Scientist: How does a nanobody grip a surface where exposed hydrophobic side chains lie among charged ones? That is the problem at this site on an ABM domain-containing protein from Exophiala.

The target is: MPIPVLVTVYPESDKVSRVEELVKWVTEEVRKNEPAVSDYRSYEGRGDEPEHTVFMIFFHIENEEELHKRKSLPHHQHIAKVTDEEQLMRRPLKYVVLNGLTQWSR

The starting nanobody, numbered sequentially like the target, is: QVQLQESGGGLVQAGGSLRLSCAASGSDISGDILGWYRQAPGKEREFVAAIEGNGRTFYADSVKGRFTISRDNAKNTVYLQMNSLKPEDTAVYYCAVRPNSNPYRIYWGQGTQVTVSS

The predicted pose of the binder on its target:
Amino acid sequence: MPIPVLVTVYPESDKVSRVEELVKWVTEEVRKNEPAVSDYRSYEGRGDEPEHTVFMIFFHIENEEELHKRKSLPHHQHIAKVTDEEQLMRRPLKYVVLNGLTQWSR
Amino acid sequence: QVQLQESGGGLVQAGGSLRLSCAASGSDISGDILGWYRQAPGKEREFVAAIEGNGRTFYADSVKGRFTISRDNAKNTVYLQMNSLKPEDTAVYYCAVRPNSNPYRIYWGQGTQVTVSS
């Protein structure tokens, strides 16, 4: 069974636009280079304050082995390097493995 | 599998300092993302500080310049040095570990009370 995963990205309040660019860039890299990933979507979440802005990335991945391999891939290493060098994040990424509960669509 | 025990909390006057420790057992935390969070009565738990396996640190704006997170991998321990304490820092402080081998899990300690009197 594919594993649903949610990743939350926490940009510094003055770096939101830059992090958005990187989220868009990595979305395309995942599409091209990670065939184990499916149903990939990303969202910008806004709170009451600018410092509460987050990006949320939802996807399925084939299994845990594929999930653990991702951090060694060039595009993930590039993102890690850029986010560190440019001081883009106010805290580390948060990962949650999900369990399906309900779904429907119109 | 990892078990976390915080220590070093207590009562301190404003302007004072405390050093919190969090000892881990049951698993080696070298390379893991280590963090401190806090929760004041009637408030949600909030992020305070984190340190990655490569030594990179992160701080909430409210504590920048006053608090320092560090790790001692040989002792399997993470620390929070808290200087220039304010009454607003009063909270239960929790350590957290996100394992490098399974970054989708977060393990929490039991918490230690920090009370800053004016």

Colleague: It has to cover the nonpolar patches while giving nearby charges suitable partners. All the structures and binding outcomes here are computational estimates, not measurements.

Scientist: The first design makes the nanobody mutations I33F, F58Y and N100A. I33 in CDR1 packs against target P92, F58 in CDR2 covers the target loop from M89 to P92, and N100 in CDR3 hydrogen-bonds to target K71. What happens?

Colleague: Computed binding drops sharply, and no reliable pose emerges. Crowding at P92 or a lost side-chain hydrogen bond could be responsible, but the three changes can't be separated.

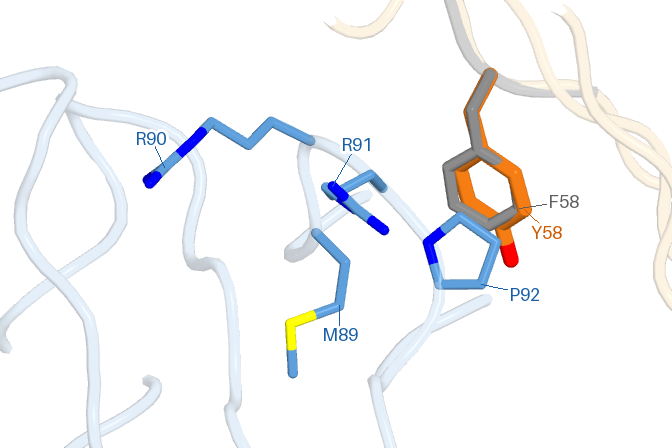
F58Y beside target M89 to P92, with the old side chain gray, the new one orange and the target blue. Each close-up shows one of several predicted models, with close polar atoms joined by dashes; the discussion ignores those that don't recur across predictions.

Scientist: What about R56D with Y104T? R56 in CDR2 forms a salt bridge with target D84 and bonds to the T83 backbone. Y104 in CDR3 lies against target V5, L67, Y95 and V97.

Colleague: The calculation strongly disfavors the pair and can't place the nanobody with confidence. Aspartate would probably repel D84, and threonine would cover less of the hydrophobic patch.

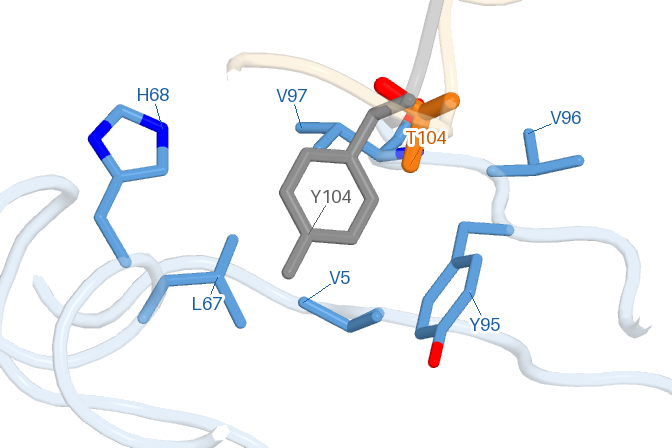
Y104T near target V5, L67, Y95 and V97.

Scientist: Now E52L, R98G and Y104G. E52 in CDR2 grazes target P92, R98 in CDR3 brushes target L93 and Y95, and Y104 covers that patch.

Colleague: This is expected to be a far weaker binder, with no dependable pose. Two glycines may loosen CDR3 while leaving the patch bare, though no single mutation can be blamed.

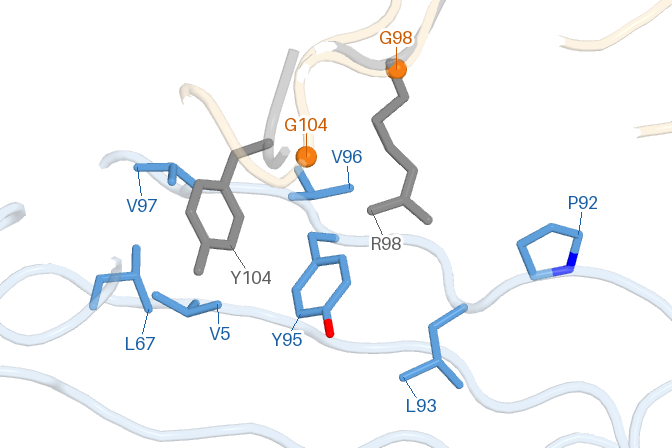
Y104G and R98G near target L67, L93, Y95 and V97.

Scientist: And A50V, F58Y and S101V? A50 in CDR2 meets target P92, as F58 does, while the backbone of S101 in CDR3 bonds to target H68.

Colleague: Predicted binding falls steeply, leaving the pose uncertain. Valine might crowd P92 or distort CDR3, but that is conjecture.

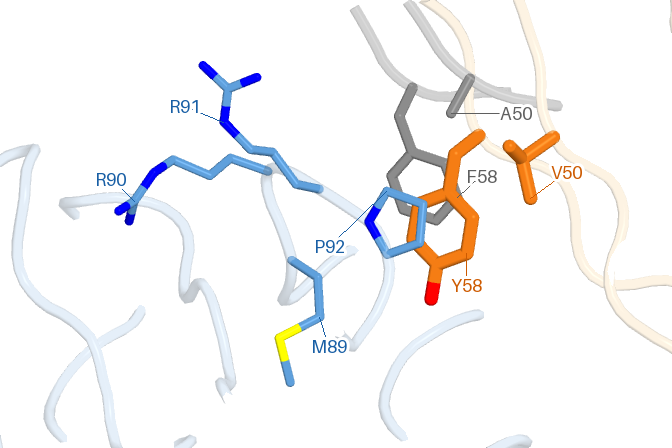
F58Y and A50V beside target M89 to P92.

Scientist: What does R56L do alone, replacing the arginine that pairs with target D84?

Colleague: It is predicted to diminish binding, and no convincing pose remains. Leucine's side chain can form neither a salt bridge nor a hydrogen bond, so those polar contacts probably matter.

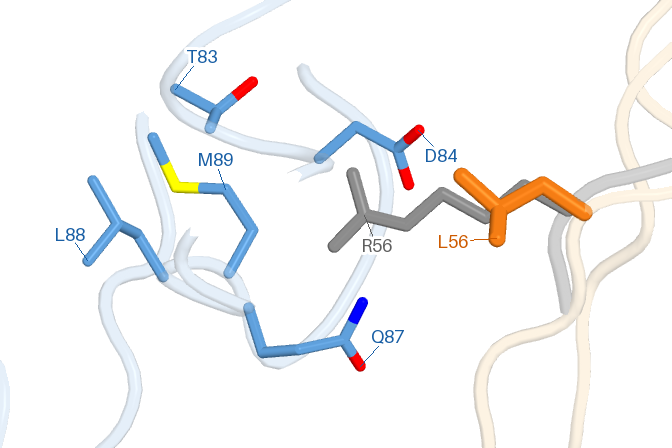
R56L near target T83, D84 and Q87.

Scientist: How about P103T, where the CDR3 proline rests on target Y95?

Colleague: Computed binding is essentially unchanged. Threonine makes no lasting target contact, while binder R56 gains a hydrogen bond to target T83 and binder R98 sits near the like-charged target R91. The proline's contact seems dispensable here, and the starting nanobody remains the best design so far.

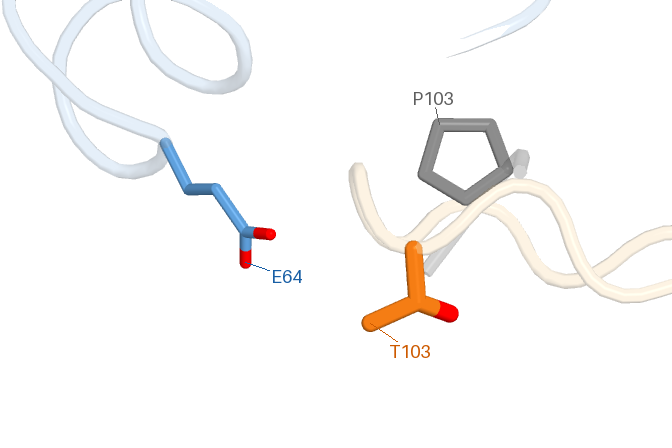
P103T, shown with target E64.

Scientist: And I33V, trimming the isoleucine against target P92?

Colleague: The prediction hardly moves. Valine still reaches P92, so the extra carbon apparently adds little. The mutation isn't kept.

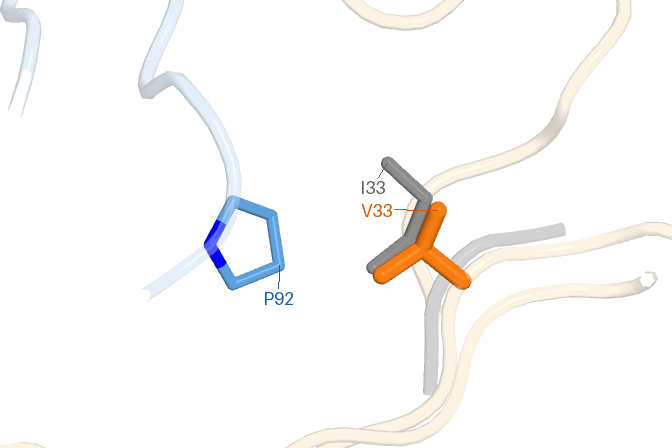
I33V beside target P92.

Scientist: Take I33W, A50L and R56T. The first two positions touch target P92, and R56 pairs with target D84.

Colleague: The calculation heavily disfavors them and offers no trustworthy pose. Losing the salt bridge fits the R56L result, and extra bulk around P92 may add to the cost.

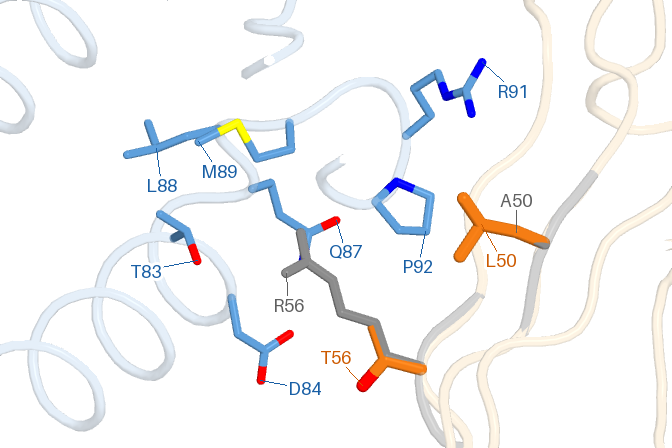
R56T and A50L near target D84, Q87, R91 and P92.

Scientist: What of R56K, F58Q and Y104V? The old residues contact target D84, the M89 to P92 loop and the hydrophobic patch, respectively.

Colleague: Expect a much weaker binder, with an unresolved pose. Lysine keeps the charge, but two aromatic rings go at once, so this can't tell us whether lysine alone would serve.

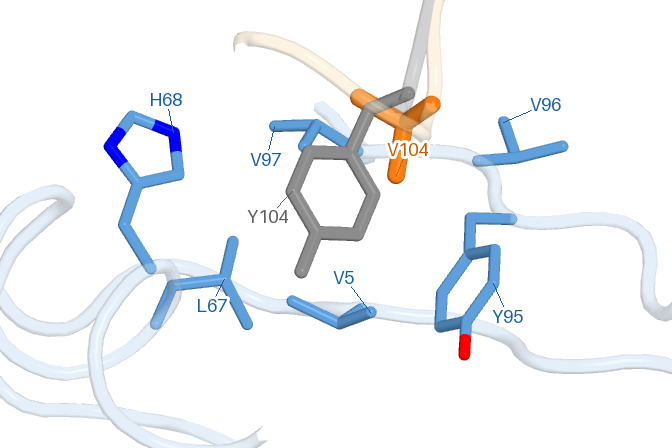
Y104V near target V5, L67, Y95 and V97.

Scientist: Next is R98Q, at the arginine that only brushes target L93 and Y95.

Colleague: Computed binding goes up, making this the best design so far. Glutamine touches the same residues just as lightly, so contacts don't explain the gain. Removing a positive charge near target R91 may relieve some repulsion.

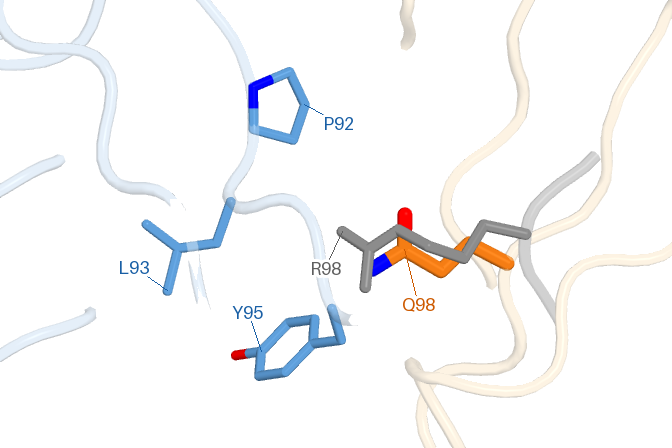
R98Q near target P92, L93 and Y95.

Scientist: With Q98 in place, what does F58G do to the ring's packing against target M89 through P92?

Colleague: It is predicted to diminish binding severely, and the pose becomes unreliable. As a lone mutation, it suggests that this loop needs a substantial side chain against it, though glycine could also destabilize the nanobody locally.

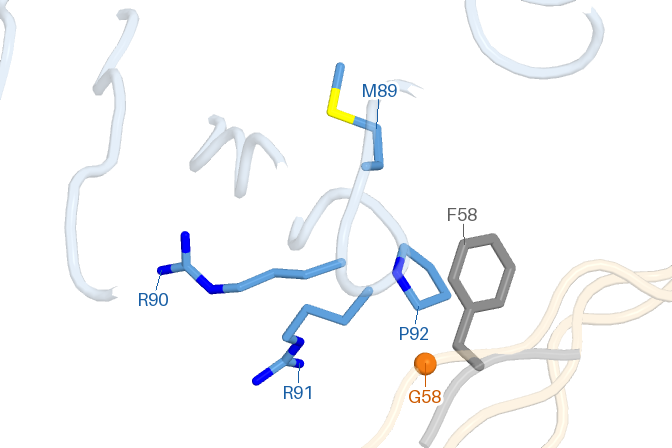
F58G beside target M89 to P92.

Scientist: Consider N100D with N102D in CDR3. N100 hydrogen-bonds to target K71, and N102 just skims target H68.

Colleague: The calculation has no real preference, so neither is kept. D100 forms a salt bridge with K71, and D102 still only skims H68. An exposed ion pair may be worth little more than the hydrogen bond it replaces.

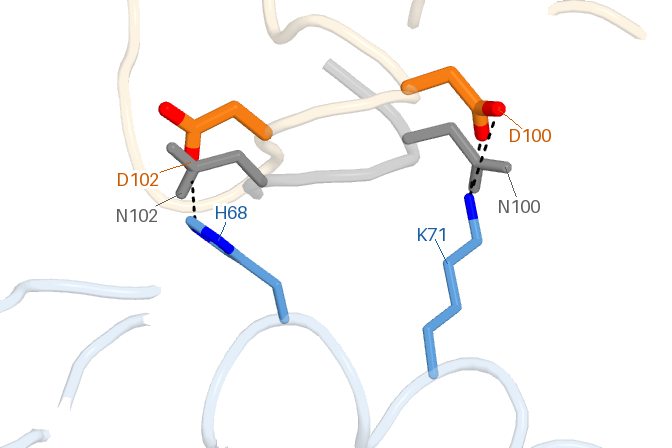
N100D and N102D near target H68 and K71.

Scientist: And Y104I? The tyrosine now packs against target L67, Y95 and V97 and hydrogen-bonds to target H68.

Colleague: Predicted binding holds level, and tyrosine stays. Isoleucine retains the Y95 and V97 contacts, while binder R56 picks up a bond to target T83. A sizable aliphatic group apparently suffices here.

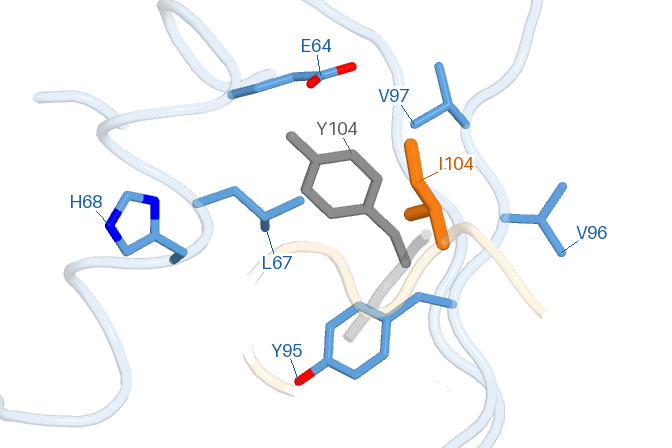
Y104I near target L67, H68, Y95 and V97.

Scientist: What about F58Y with P103R? F58 lies along target M89 to P92, and P103 against target Y95.

Colleague: The calculation favors this pair, which becomes the best design so far. Y58 preserves the loop contacts, and R103 both packs against Y95 and hydrogen-bonds to it. That bond may help, although neither mutation is isolated. Tyrosine at 58 is evidently compatible, which points toward its companion mutations in the earlier losses.

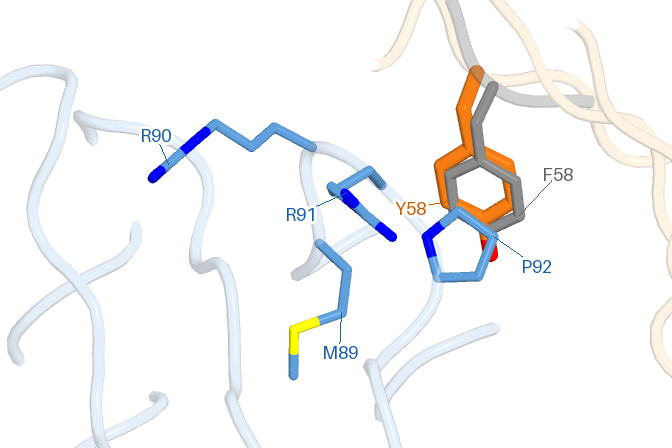
F58Y against target M89 to P92.

Scientist: From there, S101D, N102R and Y104W? S101 grazes target H68, N102 packs against it, and Y104 covers target V5, L67, Y95 and V97.

Colleague: Computed binding stays about the same, so these aren't carried forward. All three new residues pack against H68, and the D101 backbone bonds to it. W104 keeps the patch except for V5. Binder R105 gains a salt bridge with target E64, but binder R103 loses its bond to Y95, so gains and losses may cancel.

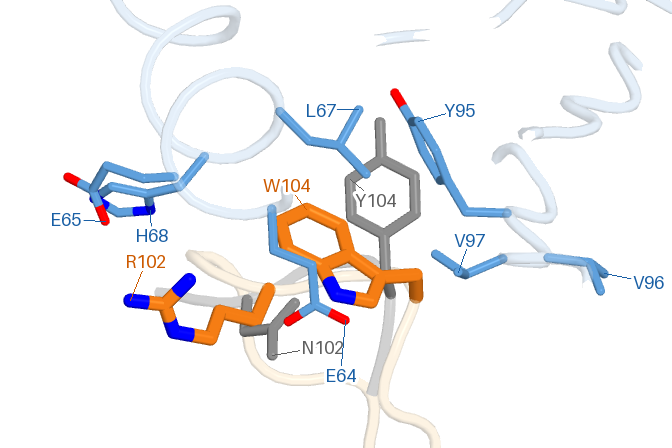
Y104W and N102R near target E64, L67, H68 and Y95.

Scientist: And N102D, R103P and I106E, all in CDR3? N102 packs against target H68, R103 bonds to target Y95, and I106 has no persistent target contact.

Colleague: Together they are predicted to boost binding, and all are kept. D102 adds a hydrogen bond to H68, the restored proline packs against target K71 and Y95, and E106 makes no stable contact. Binder N54 now bonds to target D84, while binder Q98 bonds to the target's L93 backbone and packs against Y95. Binder Y58 loses target M89, and binder Y104 loses target V97. A stiffer, more negative CDR3 may suit the nearby basic residues, but credit can't be assigned, and N102D was earlier part of a neutral pair.

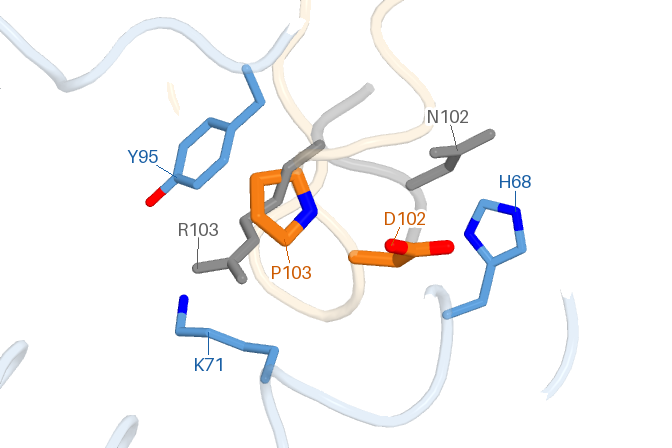
R103P and N102D beside target H68, K71 and Y95.

Scientist: Which design is best overall?

Colleague: That last one, carrying F58Y, R98Q, N102D and I106E. It is expected to be a far stronger binder than the starting nanobody, and its modelled interface is confident.

Its sequence is: QVQLQESGGGLVQAGGSLRLSCAASGSDISGDILGWYRQAPGKEREFVAAIEGNGRTYYADSVKGRFTISRDNAKNTVYLQMNSLKPEDTAVYYCAVQPNSDPYREYWGQGTQVTVSS

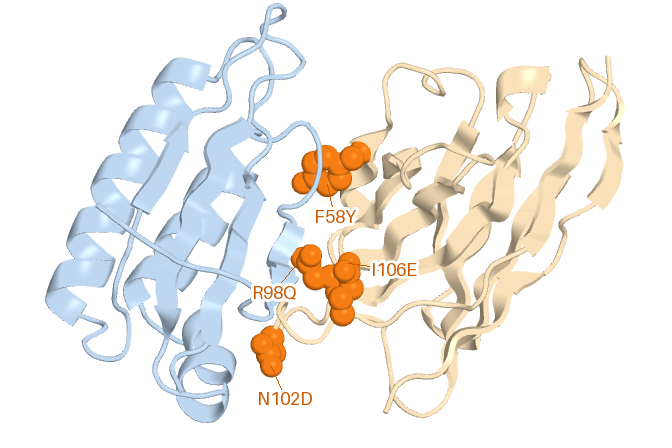
The final complex, with the target pale blue, the binder pale orange and side chains that differ from the start as orange spheres.

Scientist: So what does this target want from a binder?

Colleague: The predictions favor an aromatic ring at binder position 58 against the target's R90 to P92 loop, supported by framework Y37 and F47, and arginine at 56 opposite target D84. Position 104 suits a large hydrophobic side chain over target Y95 and its neighbors, with tyrosine, isoleucine and tryptophan all accommodated. They prefer glutamine to arginine at 98, and the best design offers polar partners at 100 and 102 for target K71 and H68. Position 103 is permissive.

They argue against removing the side chain at 58 or putting leucine at 56. Bulkier residues at 33 and 50, beside target P92, and small ones at 104 also look risky, though that evidence comes only from combined mutations.